# Fitting a helical minibinder to the loops and helices of ClpS

On one side of ClpS, an exposed loop runs into a helix bearing aromatic and basic side chains, with the end of another helix close by. This surface of the ATP-dependent Clp protease adapter protein, from Actinomycetota, was the site covered by a 94-residue minibinder. Nothing was measured at the bench: every structure and outcome here was computed.

The target sequence: MLERKTDEAIDKPWVTVVWDDPVNLMSYVTFVLRKLFGYSTDKAKELMMQVHTEGKAVVSTGDRDKVEGDVRKLHAAGLWATMQRDS

The starting binder: SENLSPEERRREGRAFLRQAVRQLKQRFRKPMEEIKEEGGDPRAFFEAEFTPMREKFLRYLAREYPELPQAVADRALDELKEELKEFVEELEAQ

This is the structural model for those sequences.
Amino acid sequence: MLERKTDEAIDKPWVTVVWDDPVNLMSYVTFVLRKLFGYSTDKAKELMMQVHTEGKAVVSTGDRDKVEGDVRKLHAAGLWATMQRDS
Amino acid sequence: SENLSPEERRREGRAFLRQAVRQLKQRFRKPMEEIKEEGGDPRAFFEAEFTPMREKFLRYLAREYPELPQAVADRALDELKEELKEFVEELEAQ
């Protein structure tokens, strides 16, 4: 239960973050998430609602190369996306 | 403000509006085409999404570009709406 001390640095998985923008369409975000990531409609709507209400959502995770590819696909769909290390 | 004159701010708002309308057009047309190809109802998509988008976008413009006359934004969005209605009719006729 208690952590004694931080172990040595361990590479953490990367995450893809989609951000809200002023021309965002909720159904378009849902559509893109289903198409690019294969999410069910319910899951894609849940992530879309996070973008809408919280300003952002984590939409994928993986190694650096995977997440870089995910960000490129999201940019091609016109969405605002970034990548970062999962803490 | 000390950095931009009111005229420069109006010009920035008009430029932003033009680019945003171009993006909105594609964000509506692309899913409508795919919905139609899959046997769905692109008109239902358009009718559900357009008004909430318009309200959100006008609030954003009023906050971020107060020097942009609202009539200019209204006219651009009315034109976008008519273009998308024509596009829906074209999809339905195919």

Each round added a few mutations to the baseline, meaning the best design so far, and compared the result with it.

## Helix 1 and helix 2 along the target loop

Round 1 combined R27V and Y60N. The binder's Arg27, on helix 1, formed a salt bridge with target Asp21, hydrogen-bonded to the backbone of Val23 and Gly78, and lay against Leu25 and Tyr28. Binder Tyr60, on helix 2, rested on target Pro22. The variant ranked lower than the start and could not be placed reliably on ClpS. Shortening side chains on both helices may have removed too much support.

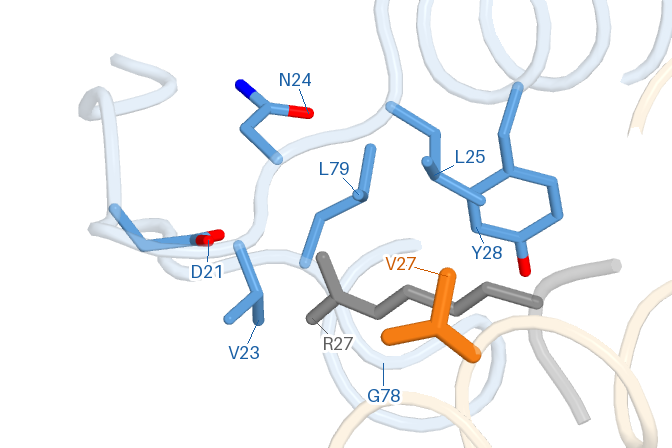
R27V near target Asp21, Val23 and Gly78, with the old side chain gray, the new one orange and target residues blue. Only one of the repeated predictions is pictured each time, with dashes for its possible hydrogen bonds; the description keeps to bonds found in a majority of the models.

Round 2 tried R27D, E49K and K56Q. Besides Arg27, this replaced binder Glu49, which hydrogen-bonded to target Ser27, and binder Lys56, which paired with target Asp20. The calculation disfavored the set and gave no dependable binding position. Both salt bridges lost their positive partner, a plausible cost beside an acidic loop.

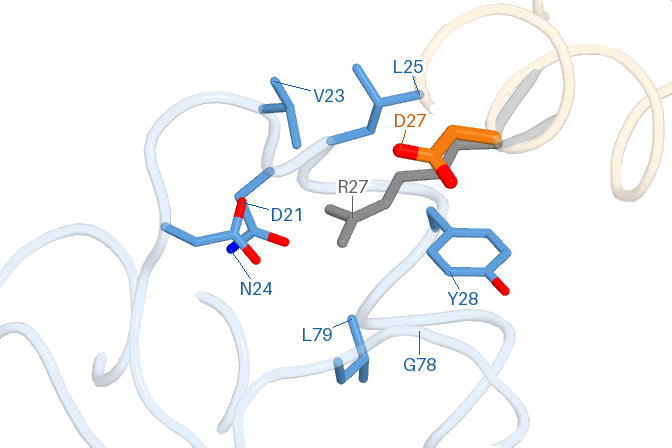
R27D laid onto the baseline pose, near target Asp21, Val23 and Tyr28.

In round 3, K56Q and Y60T changed the helix 2 residues that met target Asp20 and Pro22. The pair was predicted to bind worse, and its placement was uncertain. Glutamine has no charge and threonine has no ring to lay against proline, so either could have been responsible.

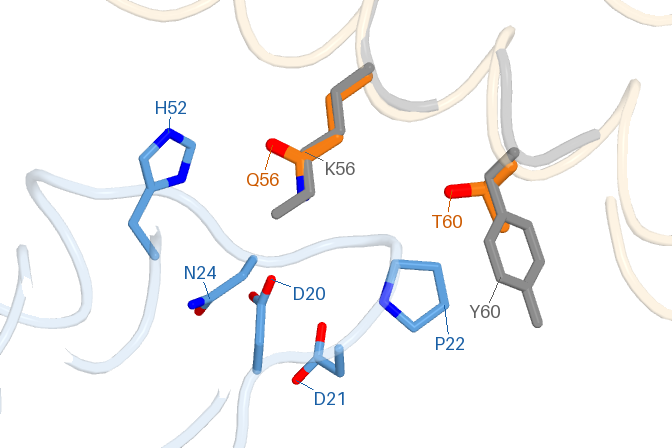
K56Q and Y60T superimposed on the baseline pose, beside target Asp20 and Pro22.

Round 4 brought Q23V, F28W and F45R. Binder Gln23 only grazed target Val23 and Gly78, while binder Phe28 and Phe45 leaned on target Leu25 and Ser27, respectively. This design ranked lower. With no trustworthy complex to inspect, crowding by tryptophan and a new charge at a packed position were only possible explanations.

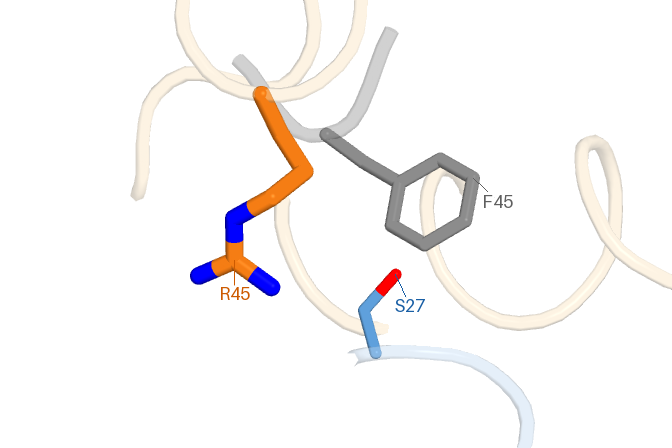
F45R next to target Ser27.

Round 5 paired L24M with E49Y. Binder Leu24 had sat against target Val23, and binder Glu49 had its hydrogen bond to target Ser27. By the model, the variant was less likely to bind. No clear arrangement emerged, leaving no contacts to explain why.

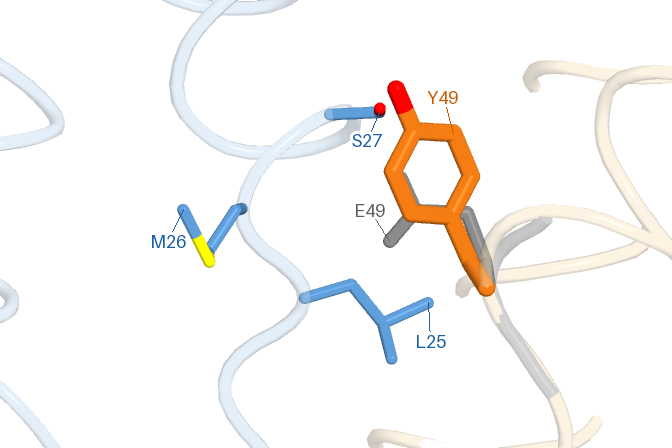
E49Y laid onto the baseline pose, by target Leu25, Met26 and Ser27.

Round 6 made Q23H, L24W and R27L, at three helix 1 positions that all reached target Val23, the first only lightly. The combination was predicted to be harmful, and its docking was unresolved. Leucine cannot make arginine's hydrogen bonds, and tryptophan may have been too large to sit beside the loop.

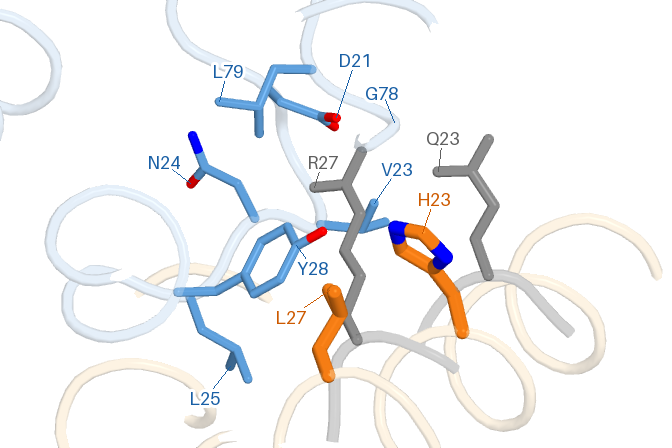
R27L and Q23H near target Val23, Asn24 and Gly78.

In round 7, F28Y and P31R altered the binder's Phe28, which touched target Leu25, and its Pro31, which lay against target Tyr28. The calculation disfavored them and found no convincing fit. Both added polar groups to nonpolar contacts, which may have suited this patch poorly.

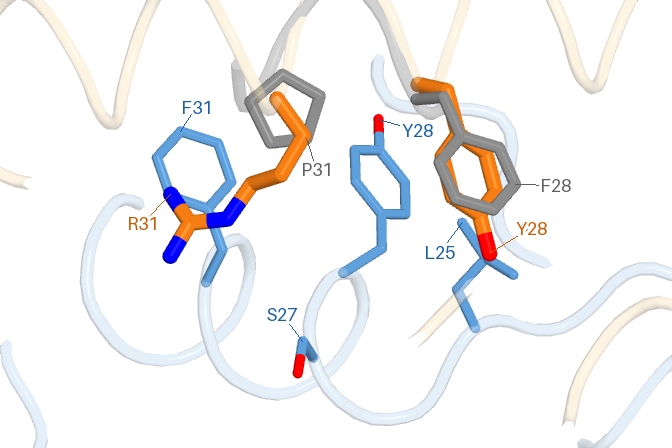
F28Y and P31R overlaid on the baseline pose, with target Leu25, Tyr28 and Phe31.

Round 8 introduced R27K and F57M. Binder Arg27 spanned the target from Asp21 to Gly78, and binder Phe57 covered target Pro22 and Val23. This variant ranked higher and became the baseline. Lys27 gave up the salt bridge but kept the backbone hydrogen bonds to target Val23 and Gly78, added one to Asn24, and packed against Val23, Tyr28 and Gly78. Met57 retained target Pro22, which binder Lys56 now touched too. Lysine may have fitted between the loops more neatly, though neither mutation was tested alone.

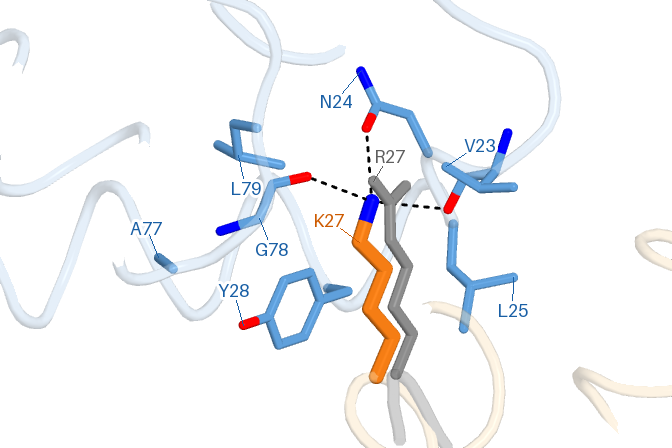
R27K among target Val23, Asn24, Tyr28 and Gly78.

## Around target Asp20 and Pro22

With Lys27 and Met57 carried forward, round 9 tested F16N and Y60E. Binder Phe16 brushed target Pro22, and binder Tyr60 packed against it. The result ranked far lower, without a reliable position on the target. Removing both rings probably uncovered the proline, and glutamate brought negative charge toward an already acidic loop.

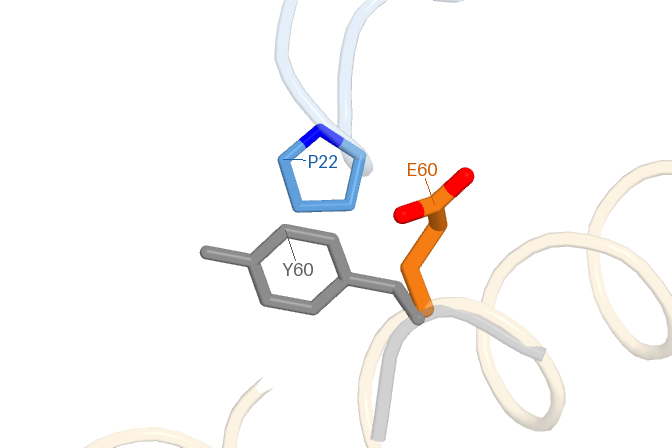
Y60E laid onto the baseline pose, opposite target Pro22.

Round 10 combined Q23T, E34S and K56R. Binder Gln23 still skimmed target Val23 and Gly78, and binder Glu34 touched target Phe31 and formed a salt bridge with Lys35. Binder Lys56 paired with target Asp20, lay on Pro22 and hydrogen-bonded to the backbone of Asp21 and Asn24. Predicted binding was much worse, and the complex was ill-defined. Serine could not keep glutamate's salt bridge, while arginine, despite its charge, may not have reproduced lysine's geometry.

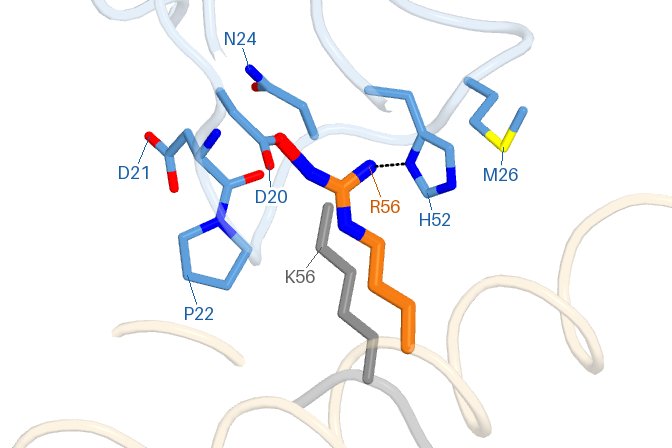
K56R beside target Asp20, Asp21, Pro22 and Asn24.

Round 11 made K27I, P31W and K56V, replacing both of the binder's loop-bonding lysines and its proline against target Tyr28. The calculation strongly disfavored the trio and could not settle on a placement. Isoleucine and valine side chains offer backbone oxygens no hydrogen bond, and tryptophan may have crowded the target helix.

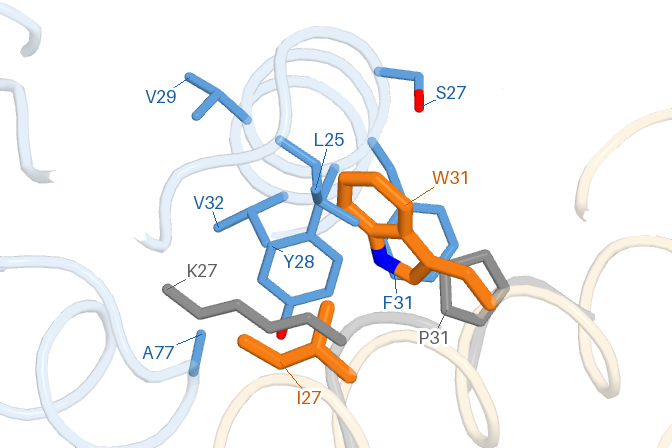
K27I and P31W superimposed on the baseline pose, near target Leu25, Tyr28 and Phe31.

In round 12, Q23I, K27F and K56Y changed the same two lysines, along with the binder glutamine near target Val23 and Gly78. By the model, this design was far less likely to bind, and its orientation was doubtful. Bulky, largely nonpolar groups were probably a poor match for the loop's polar edge.

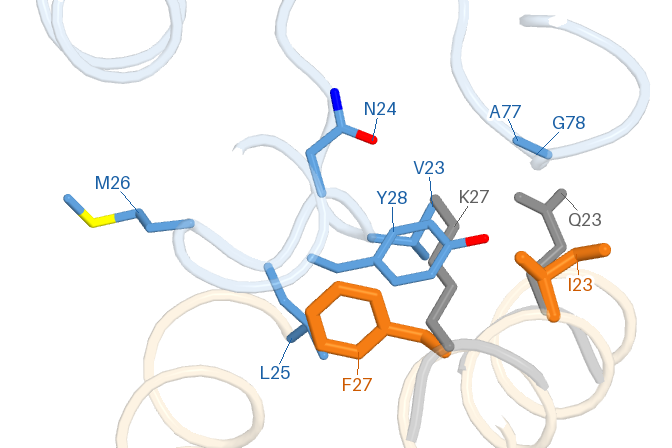
K27F and Q23I laid onto the baseline pose, by target Val23, Asn24 and Gly78.

Round 13 tried Q23M, E34Q and K56T, at the binder's light contact with target Val23 and Gly78 and its salt bridges to target Lys35 and Asp20. It ranked far below the baseline and yielded no credible complex. Losing charge pairs at both ends of the site may have mattered, although the three mutations could not be separated.

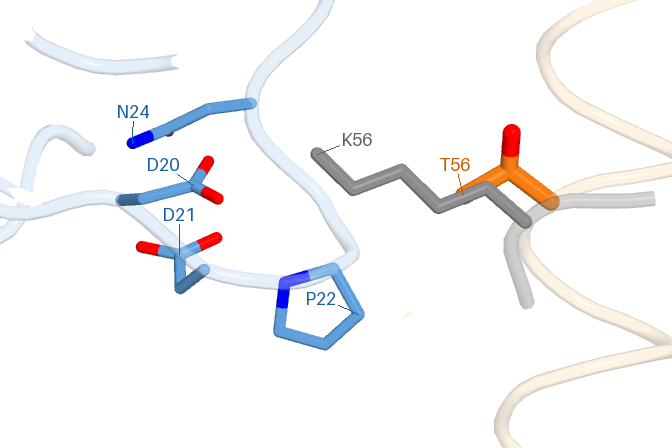
K56T near target Asp20, Asp21, Pro22 and Asn24.

Round 14 applied E49N and Y60R to helix 2, where Glu49 touched and hydrogen-bonded to target Ser27 and Tyr60 covered target Pro22. These mutations were predicted to be very harmful, and the binder's position was again uncertain. Every variant lacking Tyr60 had fallen behind, suggesting that its ring was useful, though it never changed alone.

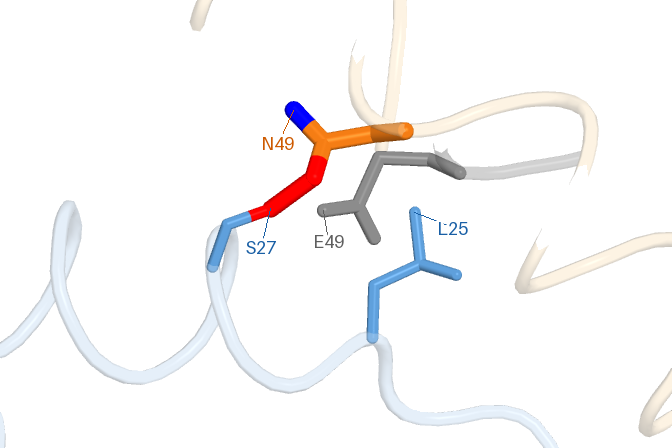
E49N beside target Leu25 and Ser27.

## From target Val23 to the aromatic helix

Round 15 made Q26R, K27G and K30D on helix 1. Binder Gln26 and Lys30 had no lasting contact with ClpS, whereas Lys27 hydrogen-bonded to target Asn24 and the backbone of Val23 and Gly78. The calculation strongly favored this variant, and all three mutations entered the baseline.

Arg26 hydrogen-bonded to target Tyr28 and the backbone of Ala76, and lay against Ala77. Asp30 met target Phe31, while Gly27 scarcely reached target Leu25 and Tyr28. Elsewhere, binder Phe16, Ala20 and Gln23 closed around target Val23. On helix 2, Glu49 lost its hydrogen bond to target Ser27, and Lys56 lost its bonds to target Asp20 and Asp21.

One reading is that removing the side chain at position 27 let helix 1 settle closer while arginine supplied a new anchor, making those helix 2 bonds dispensable. The credit belongs to the three mutations together.

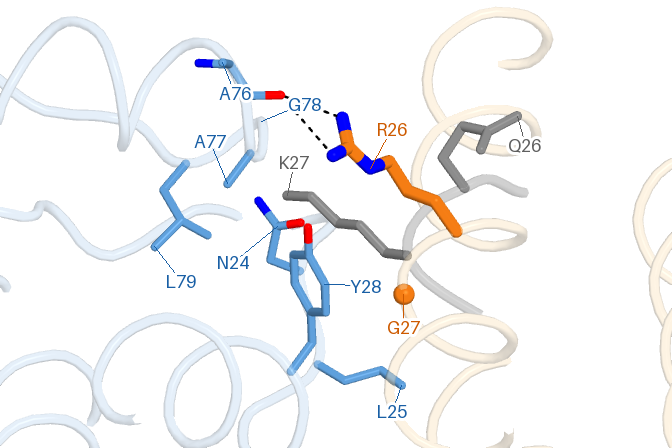
K27G and Q26R with target Tyr28, Ala76, Ala77 and Gly78.

Round 16 tested M53A and M57L, where binder Met53 rested on target Leu25 and Met57 now rested on target Val23. The pair was predicted to be harmless, ranking about level, and the baseline stayed as it was. Ala53 made only faint contact with target Leu25, as did Leu57 with target Pro22 and Val23. Meanwhile, binder Gln23 gained packing against target Asn24, binder Phe45 reached target Leu25, and binder Lys56 regained its hydrogen bond to the target's Asp21 backbone. Those gains may have offset the looser packing.

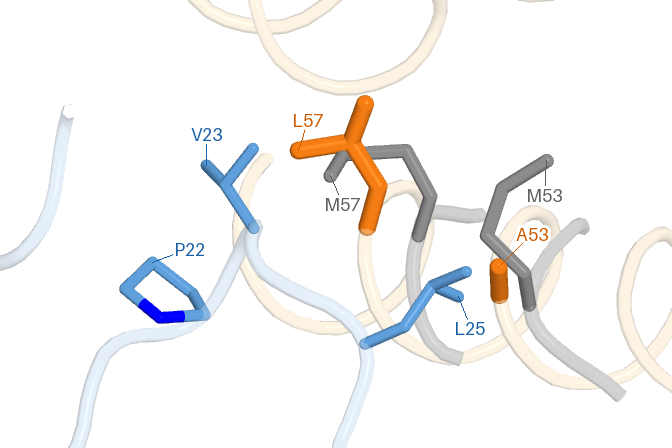
M57L and M53A facing target Pro22, Val23 and Leu25.

Round 17 paired Q23Y with G27E. By now, binder Gln23 packed against target Val23 and Gly78 and hydrogen-bonded to Asn24 and the backbone of Ala77, while binder Gly27 hardly touched the target. The variant was predicted to bind much worse. Glu27 hydrogen-bonded to target Asn24 and the Leu25 backbone, and binder Glu49 recovered its bond to target Ser27. However, Tyr23 merely grazed target Val23, binder Ala20 lost that valine, and binder Arg26 came off target Ala77. The larger side chains may have pushed helix 1 outward, at a cost the new contacts did not repay.

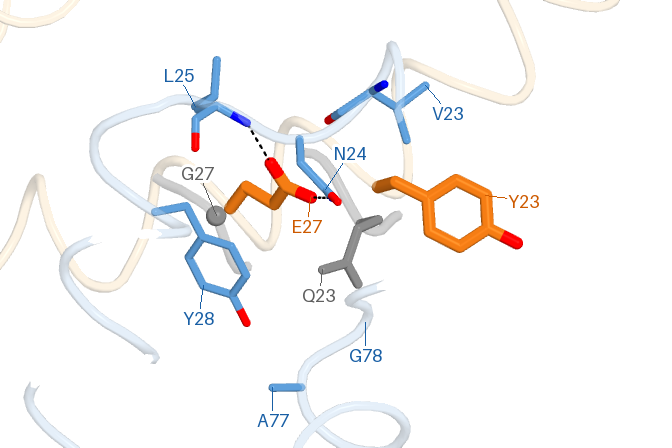
G27E and Q23Y among target Val23, Asn24, Leu25 and Tyr28.

Round 18 introduced L24Y, F28K and F45I, at binder residues that packed against target Val23, Leu25 and Ser27, respectively. It ranked far lower. Tyr24 kept target Val23 and hydrogen-bonded to the Pro22 backbone, Lys28 still touched target Leu25, and Ile45 only just reached target Ser27. Although binder Phe16 and Glu49 picked up contacts, binder Gln23 lost target Gly78 and binder Glu34 lost its salt bridge to target Lys35. A charge beside leucine and thinner aromatic packing were plausible costs.

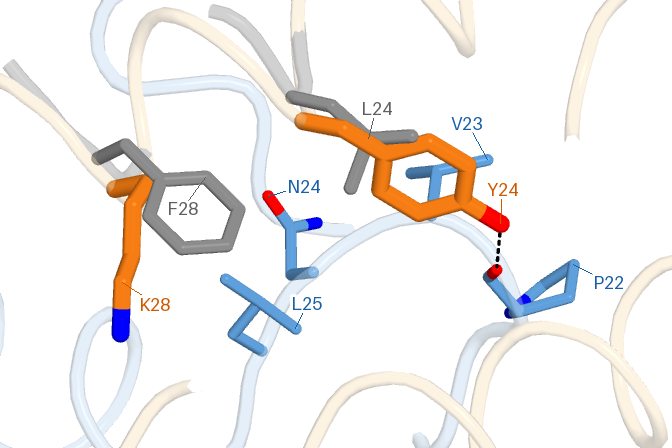
L24Y and F28K beside target Pro22, Val23 and Leu25.

Round 19 combined P31F and E34S. Binder Pro31 nestled against target Tyr28 and Phe31, and binder Glu34 touched target Phe31 while forming salt bridges with Arg34 and Lys35. The model made this variant far less likely to bind and offered no secure placement. Phenylalanine may have been too large for proline's niche, and serine could not supply the negative charge.

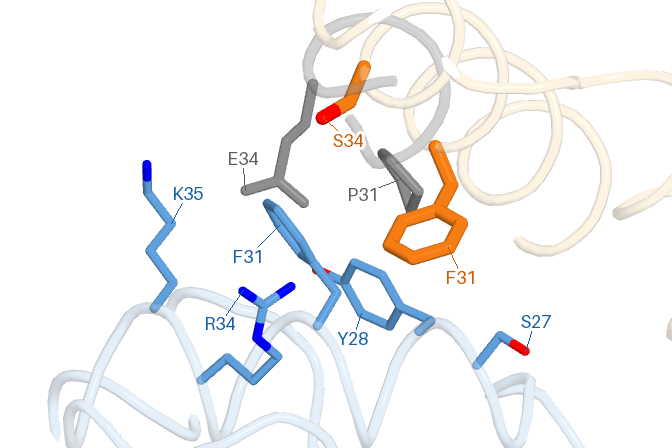
P31F and E34S near target Tyr28, Phe31, Arg34 and Lys35.

## The interface as a whole

The best design was the one from round 15, which ranked far above the start and had a confidently predicted interface. It differed from the starting binder by Q26R, R27G, K30D and F57M.

Its sequence: SENLSPEERRREGRAFLRQAVRQLKRGFRDPMEEIKEEGGDPRAFFEAEFTPMREKMLRYLAREYPELPQAVADRALDELKEELKEFVEELEAQ

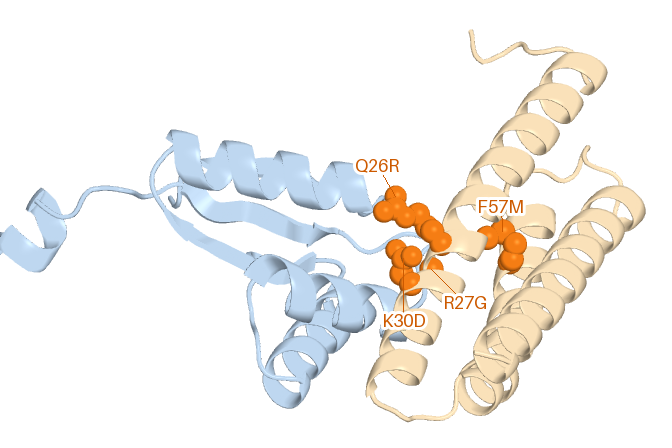
The whole final complex, with the target pale blue, the binder pale orange and side chains that differ from the start as orange spheres.

The predictions favored nonpolar cover for the target loop: binder Phe16, Ala20, Leu24 and Met57 around target Val23, binder Phe28 and Met53 on target Leu25, and binder Tyr60 on target Pro22. Just beyond the loop, binder Phe45 covered target Ser27. The two methionines were negotiable, since alanine at 53 with leucine at 57 did about as well.

Helix 1 carried the favored polar contacts. Its Gln23 bonded to target Asn24 and the Ala77 backbone, its Arg26 to target Tyr28 and the Ala76 backbone, and its acidic Glu34 to target Arg34 and Lys35. Among them, the compact Gly27, Asp30 and Pro31 faced the target's aromatic rings, with the glycine supported only in the company of Arg26 and Asp30.

The calculation disfavored variants with bulky residues at binder position 31, hydrophobic or acidic ones at 27, no negative charge at 34, or replacements for Gln23, Leu24, Phe28, Phe45 or Tyr60. Variants replacing Glu49 or Lys56 also ranked lower, though these were tested only while those residues held their bonds to target Ser27 and Asp20. Because mutations always came in groups, the predictions speak most clearly for the overall pattern: nonpolar packing over the loop, small residues against the aromatic helix, and hydrogen bonds and matching charges around the edges.